How does a small protein hold on to a helical surface where alanine, valine and leucine lie among polar and charged side chains? Nonpolar groups gain from being buried, while polar ones need partners to replace the water they lose. That was the problem posed by this site on a lysozyme inhibitor LprI family protein from Xanthomonas.

The target sequence: MDLATTAQSNACWTKEVAQSQAHLNDYLQAARTRALTDFGLSADAFDAAQAAWRTYSERQCGNVRVLWGTASVALAKAASCRVDLNDQRSHDLWKSYLTYADRTPSIMPEPALRSGK

The starting minibinder, of 68 residues: MSELERRVVKILGDLARELPDSEFFRRMAEGVISGDSEEAREFLRKVEGMSDEEIENEASAMFLEHAV

Modelled complex:
Amino acid sequence: MDLATTAQSNACWTKEVAQSQAHLNDYLQAARTRALTDFGLSADAFDAAQAAWRTYSERQCGNVRVLWGTASVALAKAASCRVDLNDQRSHDLWKSYLTYADRTPSIMPEPALRSGK
Amino acid sequence: MSELERRVVKILGDLARELPDSEFFRRMAEGVISGDSEEAREFLRKVEGMSDEEIENEASAMFLEHAV
């Protein structure tokens, strides 16, 4: 992310965070459907796992925000944390619910990881 | 609504339309319209006197603070 100002950085990270959230929501919807329909998982069990992940992710990226304190890049670092966790969760959901044990093509493409930590 | 409130609702609405999965901006705009949101009232106080560009930057920063 090569940005000249804090305002330009915020706009860029806002876009990246929003896109990663929408991307995760797409995988979440597909994974939930598969879990309930094909694996017989209860809606409560699936939703509780997602809620636990959300709580964890908010605390983790909140800690990153605190670590960087008043540094000019602090908000960008926390936003990067959010994107990385969203992408990892999308991938975990894909691997757990949207693939097959054999070579059958997965239900959705393997999601990209944007990690550059 | 005041002049400031109209400007803020437009800016937040534009962001909500331009960004995927942008419920935060829509909820904030609705809070300004309703007058029942302390978070929206605090935002209005913070951006009083700012240009539209500065208001958009503050909205982006607030989104990032809530998203992380």

All structures here were computed, and every effect reflects a model's assessment of the predicted interface, with nothing measured.

At the start, the binder's fourth helix and its tail lay against target helices, while a binder loop at positions 19 to 21 touched the target from Lys15 to Asn25. Each variant made replacements in the baseline, the best binder up to that point.

## Variant 1: position 60

Changing serine 60 to histidine made predicted binding far stronger. On the fourth helix, serine had only grazed the target's Asn10 and Thr14. Histidine packed against both, reached Ala11 and hydrogen-bonded to Thr14. A ring that offers both surface and polar atoms probably suited this partly polar patch. This became the baseline.

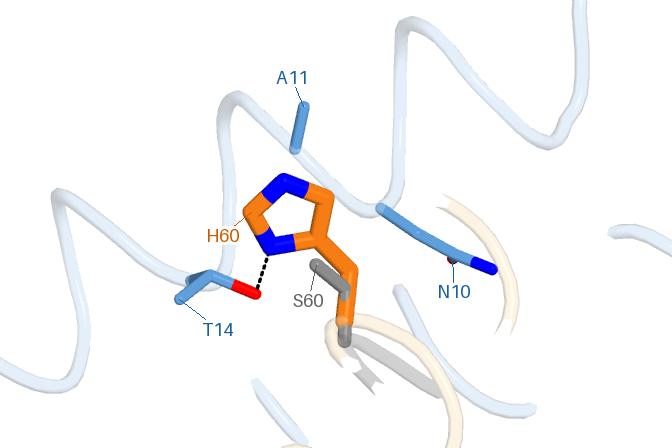
Serine 60 to histidine beside the target's Asn10, Ala11 and Thr14, with the old side chain gray, the new one orange and target residues blue. Throughout, dashed lines are the polar contacts of just the one model drawn; the discussion ignores those that don't recur across predictions.

## Variant 2: positions 20 and 60

With proline 20 to methionine and histidine 60 to leucine, the design ranked far worse. The binder shifted. Methionine met the target's Lys15 instead of Ala18, Gln19 and Ala22, and leucine, whose side chain cannot hydrogen-bond, left the Thr14 patch for Trp13 and Leu75. Either replacement could have been responsible, and neither was kept.

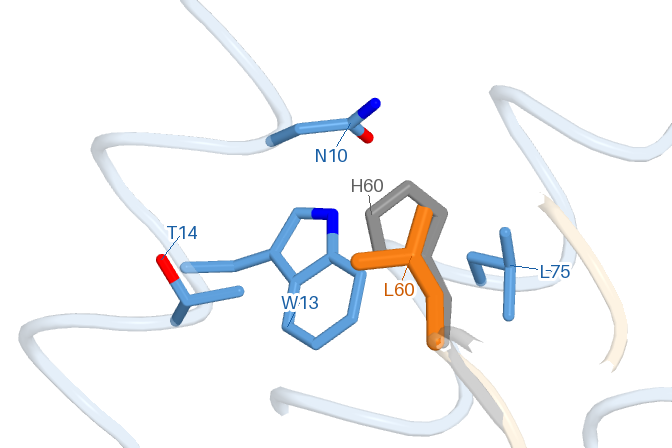
Histidine 60 to leucine, the old binder overlaid on the new pose, with the target's Asn10, Trp13, Thr14 and Leu75.

## Variant 3: positions 19 and 64

Leucine 19 to serine, together with leucine 64 to isoleucine, weakened predicted binding. The small serine lost the loop's contact with the target's Lys15. On the fourth helix, isoleucine gave up the target's Asn10 and Trp13, kept Leu75 and met Val17, Ala78 and Ala79. The binder moved, and its Pro20 lost its packing. The baseline stood.

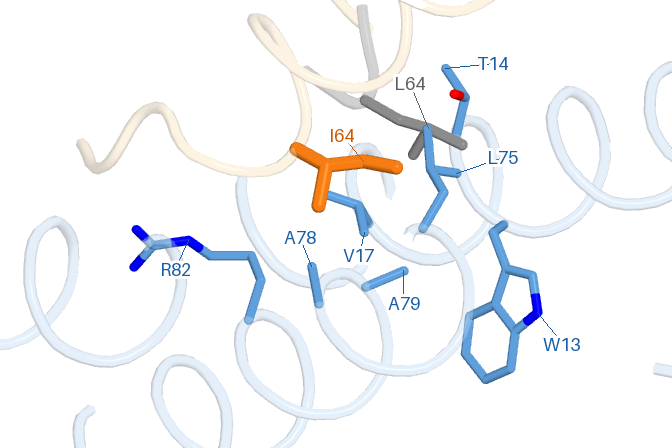
Leucine 64 to isoleucine among the target's Trp13, Thr14, Val17, Leu75, Ala78, Ala79 and Arg82.

## Variant 4: positions 64 and 65

Combining leucine 64 to methionine with glutamate 65 to tyrosine left the design less likely to bind, by the model. Methionine still reached the target's Trp13 and Leu75, but neutral tyrosine traded the salt bridge with the target's Arg65 for a hydrogen bond. The binder again shifted and lost its Pro20 contacts, which the new ones apparently did not make up for. Both replacements were dropped.

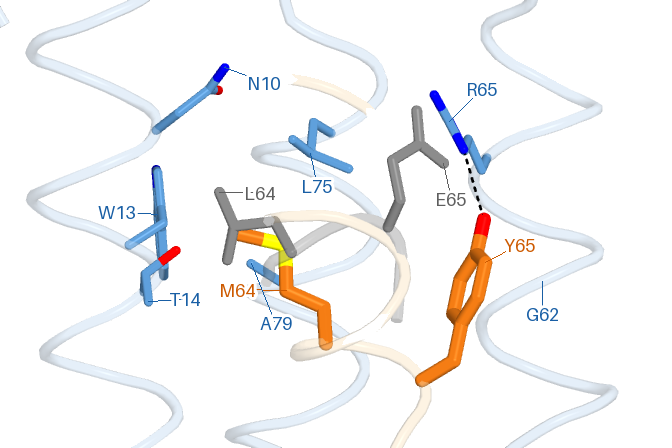
Leucine 64 to methionine and glutamate 65 to tyrosine, with target residues including Trp13, Arg65 and Leu75.

## Variant 5: positions 65 and 68

Glutamate 65 to aspartate plus valine 68 to isoleucine left predicted binding about the same. Aspartate preserved the salt bridge but, being a carbon shorter, no longer packed against the target's Leu75. At the binder's tip, isoleucine kept the target's Ala78, added Arg65 and made a backbone hydrogen bond to Arg82. The baseline was unchanged.

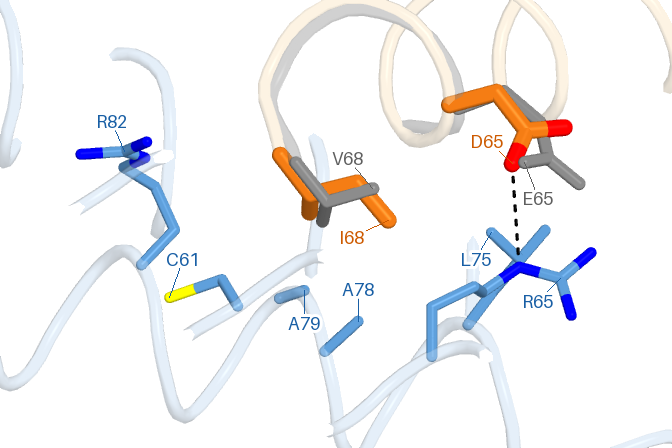
Glutamate 65 to aspartate and valine 68 to isoleucine, near the target's Arg65, Leu75, Ala78 and Arg82.

## Variant 6: position 68

On its own, valine 68 to isoleucine ranked better. The larger side chain touched the target's Arg65 as well as Ala78, and the binder's Leu64 gained the target's Val17. Extra nonpolar packing plausibly helped, and the comparison suggested that aspartate had cancelled this benefit in the previous variant. Ile68 joined the baseline.

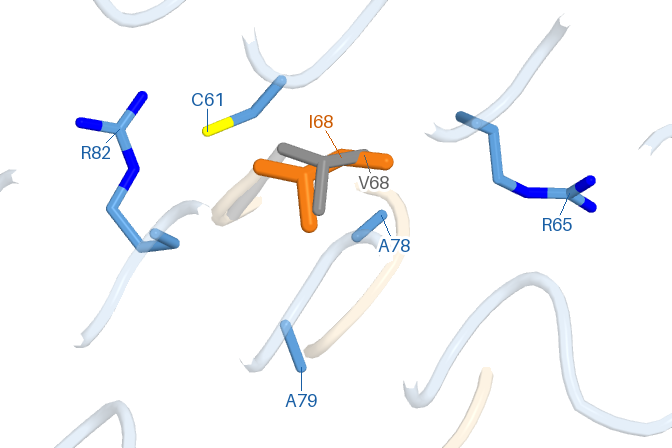
Valine 68 to isoleucine with the target's Cys61, Arg65, Ala78, Ala79 and Arg82.

## Variant 7: position 65

Predicted binding was weaker after changing glutamate 65 to methionine. The salt bridge to the target's Arg65 vanished along with this position's packing on Leu75, and methionine lay against the target's Cys61 in a shifted pose. Taken with the aspartate variant, this suggested that the position needed both charge and reach. Glutamate stayed.

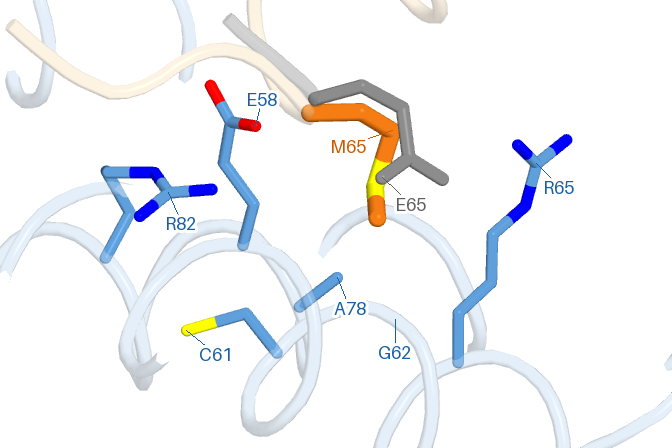
Glutamate 65 to methionine, the old binder overlaid on the new pose, near the target's Cys61, Arg65 and Arg82.

## Variant 8: positions 48 and 63

Glutamate 48 to lysine and phenylalanine 63 to tyrosine made the design more likely to bind, by the model. Loop position 48 had no lasting target contact before or after. On the fourth helix, tyrosine covered the target's Thr14, Val17 and Ala18 just as phenylalanine had. Nearby contacts rearranged a little without clearly explaining the gain. Both replacements were carried forward.

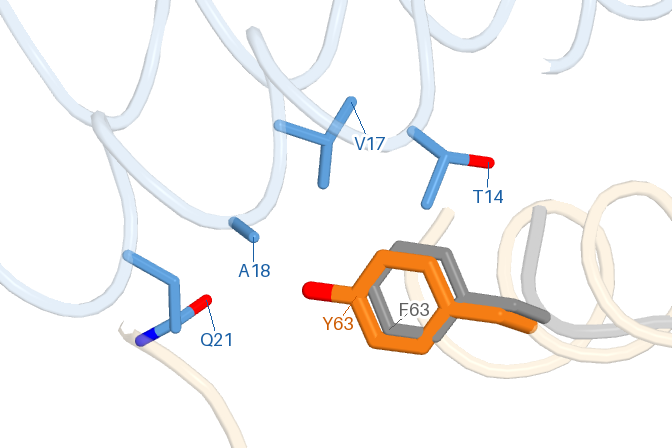
Phenylalanine 63 to tyrosine against the target's Thr14, Val17, Ala18 and Gln21.

## Variant 9: positions 61 and 63

The ranking was essentially unchanged by alanine 61 to valine with tyrosine 63 to phenylalanine. Valine, also on the fourth helix, packed against the target's Leu75, which alanine had only brushed, and the ring at 63 kept its partners. The replacements may have been neutral or may have offset each other. Neither was adopted.

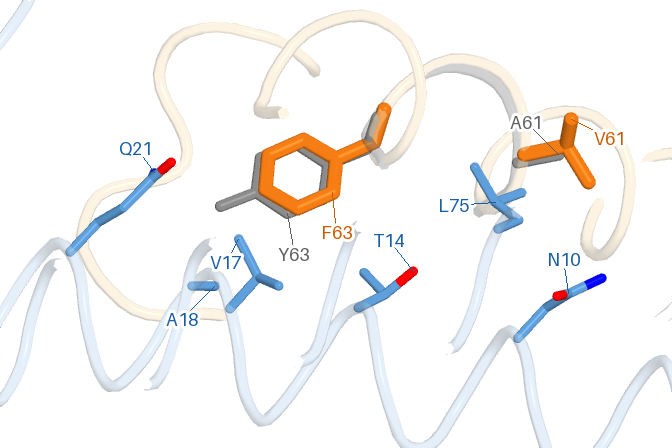
Alanine 61 to valine and tyrosine 63 to phenylalanine, with target residues including Thr14, Val17, Ala18 and Leu75.

## Variant 10: positions 45 and 63

Pairing arginine 45 to glutamate with tyrosine 63 to phenylalanine gave weaker predicted binding. Position 45, in the third helix, made no steady contact, and phenylalanine covered the same patch as tyrosine. Either the missing hydroxyl or the reversed charge could have mattered, but the contacts did not say which. The baseline remained.

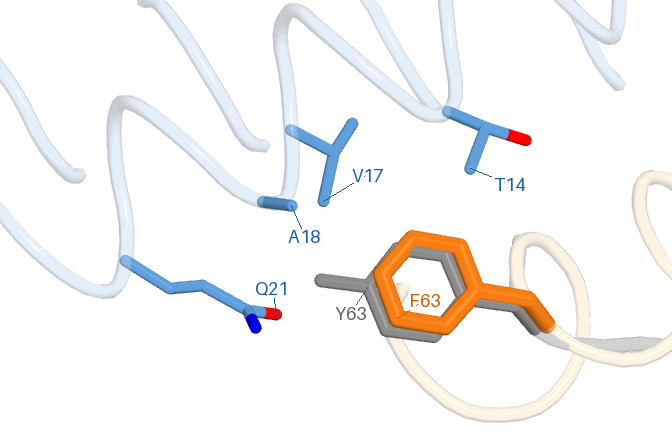
Tyrosine 63 to phenylalanine beside the target's Thr14, Val17, Ala18 and Gln21.

## Variant 11: positions 8 and 61

With valine 8 to alanine and alanine 61 to valine, the design was about as likely to bind as before, by the model. Position 8, in the first helix, stayed off the interface. Val61 again reached the target's Leu75, and the binder's Asn57 hydrogen-bonded to the target's Asn10, yet these additions brought no net gain. The pair was set aside.

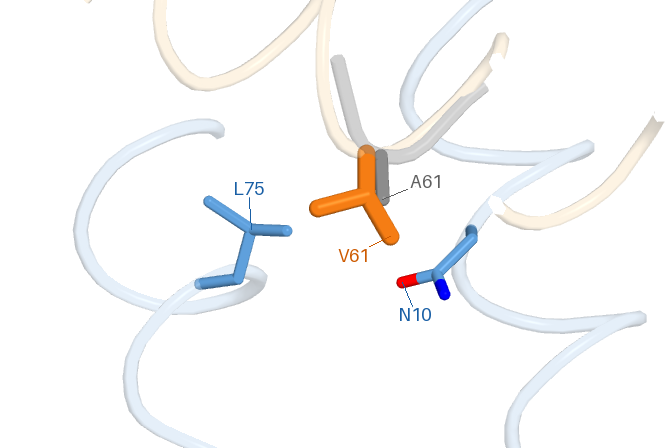
Alanine 61 to valine with the target's Asn10 and Leu75.

## Variant 12: positions 33 and 61

Isoleucine 33 to glutamate, alongside alanine 61 to valine, ranked better. The Leu75 packing and the Asn10 hydrogen bond appeared once more, while position 33, in the second helix, had no steady contact with the target. Since the other variants with Val61 had only tied, Glu33 may have contributed indirectly, though it was never tested alone. Both entered the baseline.

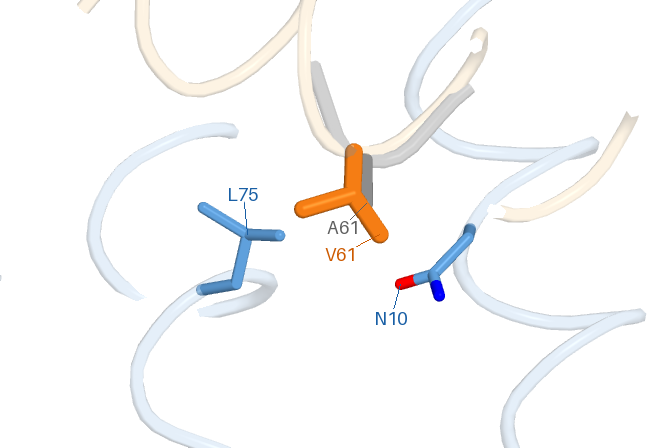
Alanine 61 to valine, shown near the target's Asn10 and Leu75.

## Variant 13: position 63

Changing tyrosine 63 to arginine made the design far less likely to bind, by the model. Where the ring had covered the target's Thr14, Val17 and Ala18, arginine scarcely reached Thr14 and Val17. A flexible, charged side chain was probably a poor match for this patch rich in methyl groups. Tyrosine was retained.

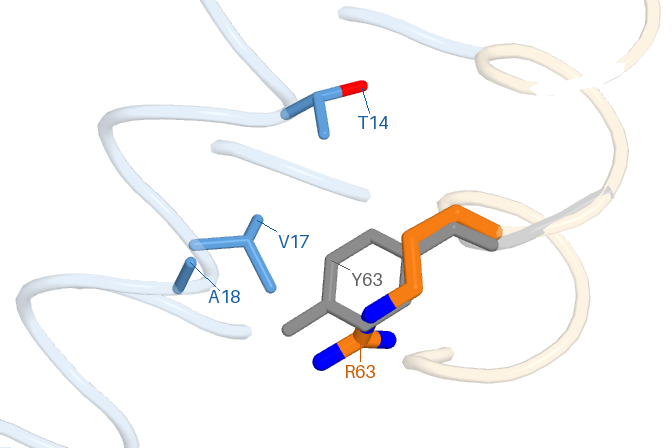
Tyrosine 63 to arginine by the target's Thr14, Val17 and Ala18.

## Variant 14: position 68

Isoleucine 68 to tryptophan ranked worse. Tryptophan lay against the target's Arg82 and abandoned Arg65 and Ala78, and the backbone hydrogen bonds from binder positions 67 and 68 to Arg82 were lost. The indole seemed too bulky for the space isoleucine had filled, so isoleucine stayed.

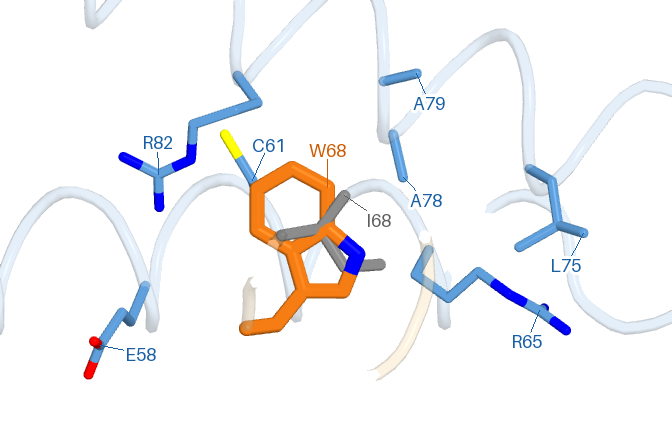
Isoleucine 68 to tryptophan, with target residues including Arg65, Ala78 and Arg82.

## Variant 15: positions 61 and 64

Predicted binding weakened with valine 61 to alanine and leucine 64 to valine. Leu64 had spanned the target's Asn10, Trp13, Thr14, Val17 and Leu75. Of these, valine kept only Val17, meeting Ala78 and Ala79 as the binder shifted. Position 61 also left Leu75, so the shorter side chains may have loosened the hold on that area. Neither was kept.

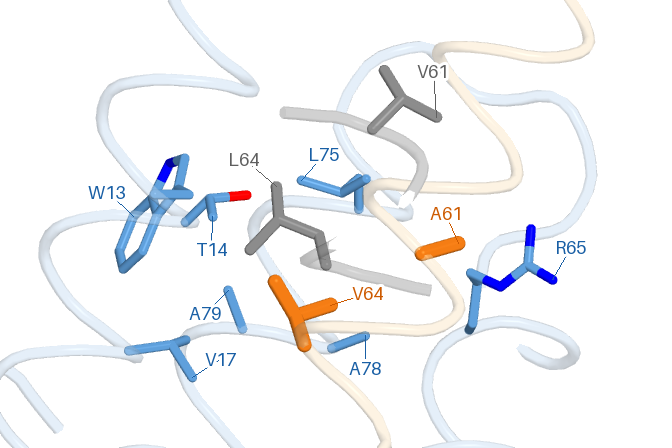
Valine 61 to alanine and leucine 64 to valine, with target residues including Trp13, Val17, Arg65 and Leu75.

## Variant 16: positions 64 and 68

The design ranked far worse with leucine 64 to isoleucine and isoleucine 68 to alanine. Ile64 held the target's Trp13 and Leu75 and added Ala79, but lost Asn10, Thr14 and Val17. Alanine made only glancing contact at the tip. Thinner packing at both places probably contributed, in unknown shares, and the baseline stood.

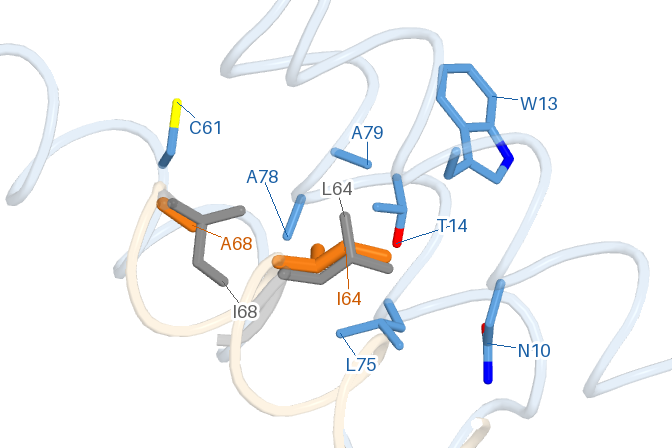
Leucine 64 to isoleucine and isoleucine 68 to alanine, with target residues including Trp13, Leu75, Ala78 and Ala79.

## Variant 17: position 20

Changing proline 20 to alanine gave weaker predicted binding. Proline had rested on the target's Ala18, Gln19 and Ala22, whereas alanine merely skimmed Ala22, and the binder's Leu19 lost the target's Ala18 too. The proline ring likely supplied both contact surface and a stiffer loop, and it was retained.

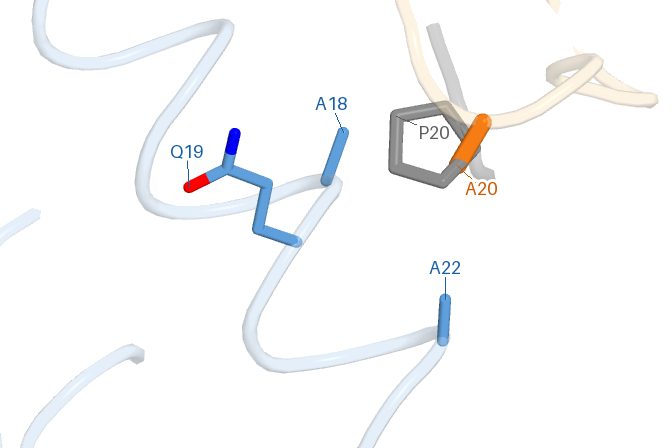
Proline 20 to alanine beside the target's Ala18, Gln19 and Ala22.

## What the predictions favored

The best design was variant 12, which carried the replacements Glu33, Lys48, His60, Val61, Tyr63 and Ile68. It ranked far better than the start, and its interface was predicted with confidence.

Its sequence: MSELERRVVKILGDLARELPDSEFFRRMAEGVESGDSEEAREFLRKVKGMSDEEIENEAHVMYLEHAI

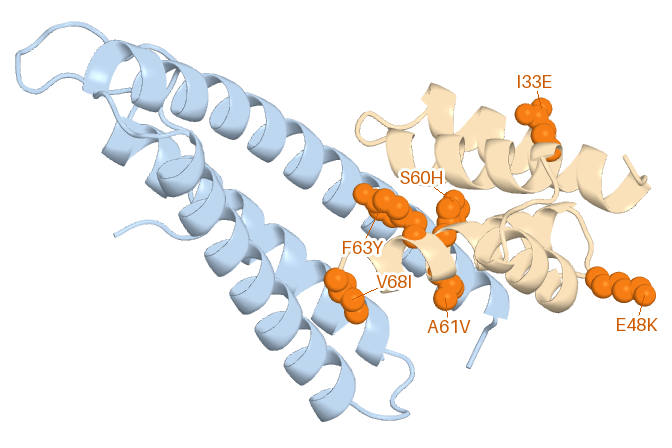
The final complex, with the target pale blue, the binder pale orange and side chains that differ from the start as orange spheres.

The predictions favored a binder anchored by its fourth helix. There they preferred histidine at 60 against the target's Asn10, Ala11 and Thr14, and an aromatic ring at 63 over Thr14, Val17 and Ala18. Leucine seemed best at 64, between the target's Trp13, Val17 and Leu75, although its alternatives were always tested with another replacement. Position 65 favored glutamate, able both to pair with the target's Arg65 and to touch Leu75. At the two ends of the interface, isoleucine at 68 and proline at 20 gave close nonpolar packing. The separate contributions of the binder's Glu33, Lys48 and Val61 remained uncertain.

The changes to avoid, by these predictions, were arginine in place of the ring at 63, loss of the acid at 65, a bulky side chain at 68, and trimming position 20 or, probably, 68 to alanine. Every variant that shifted the binder also ranked worse, even as it made new contacts.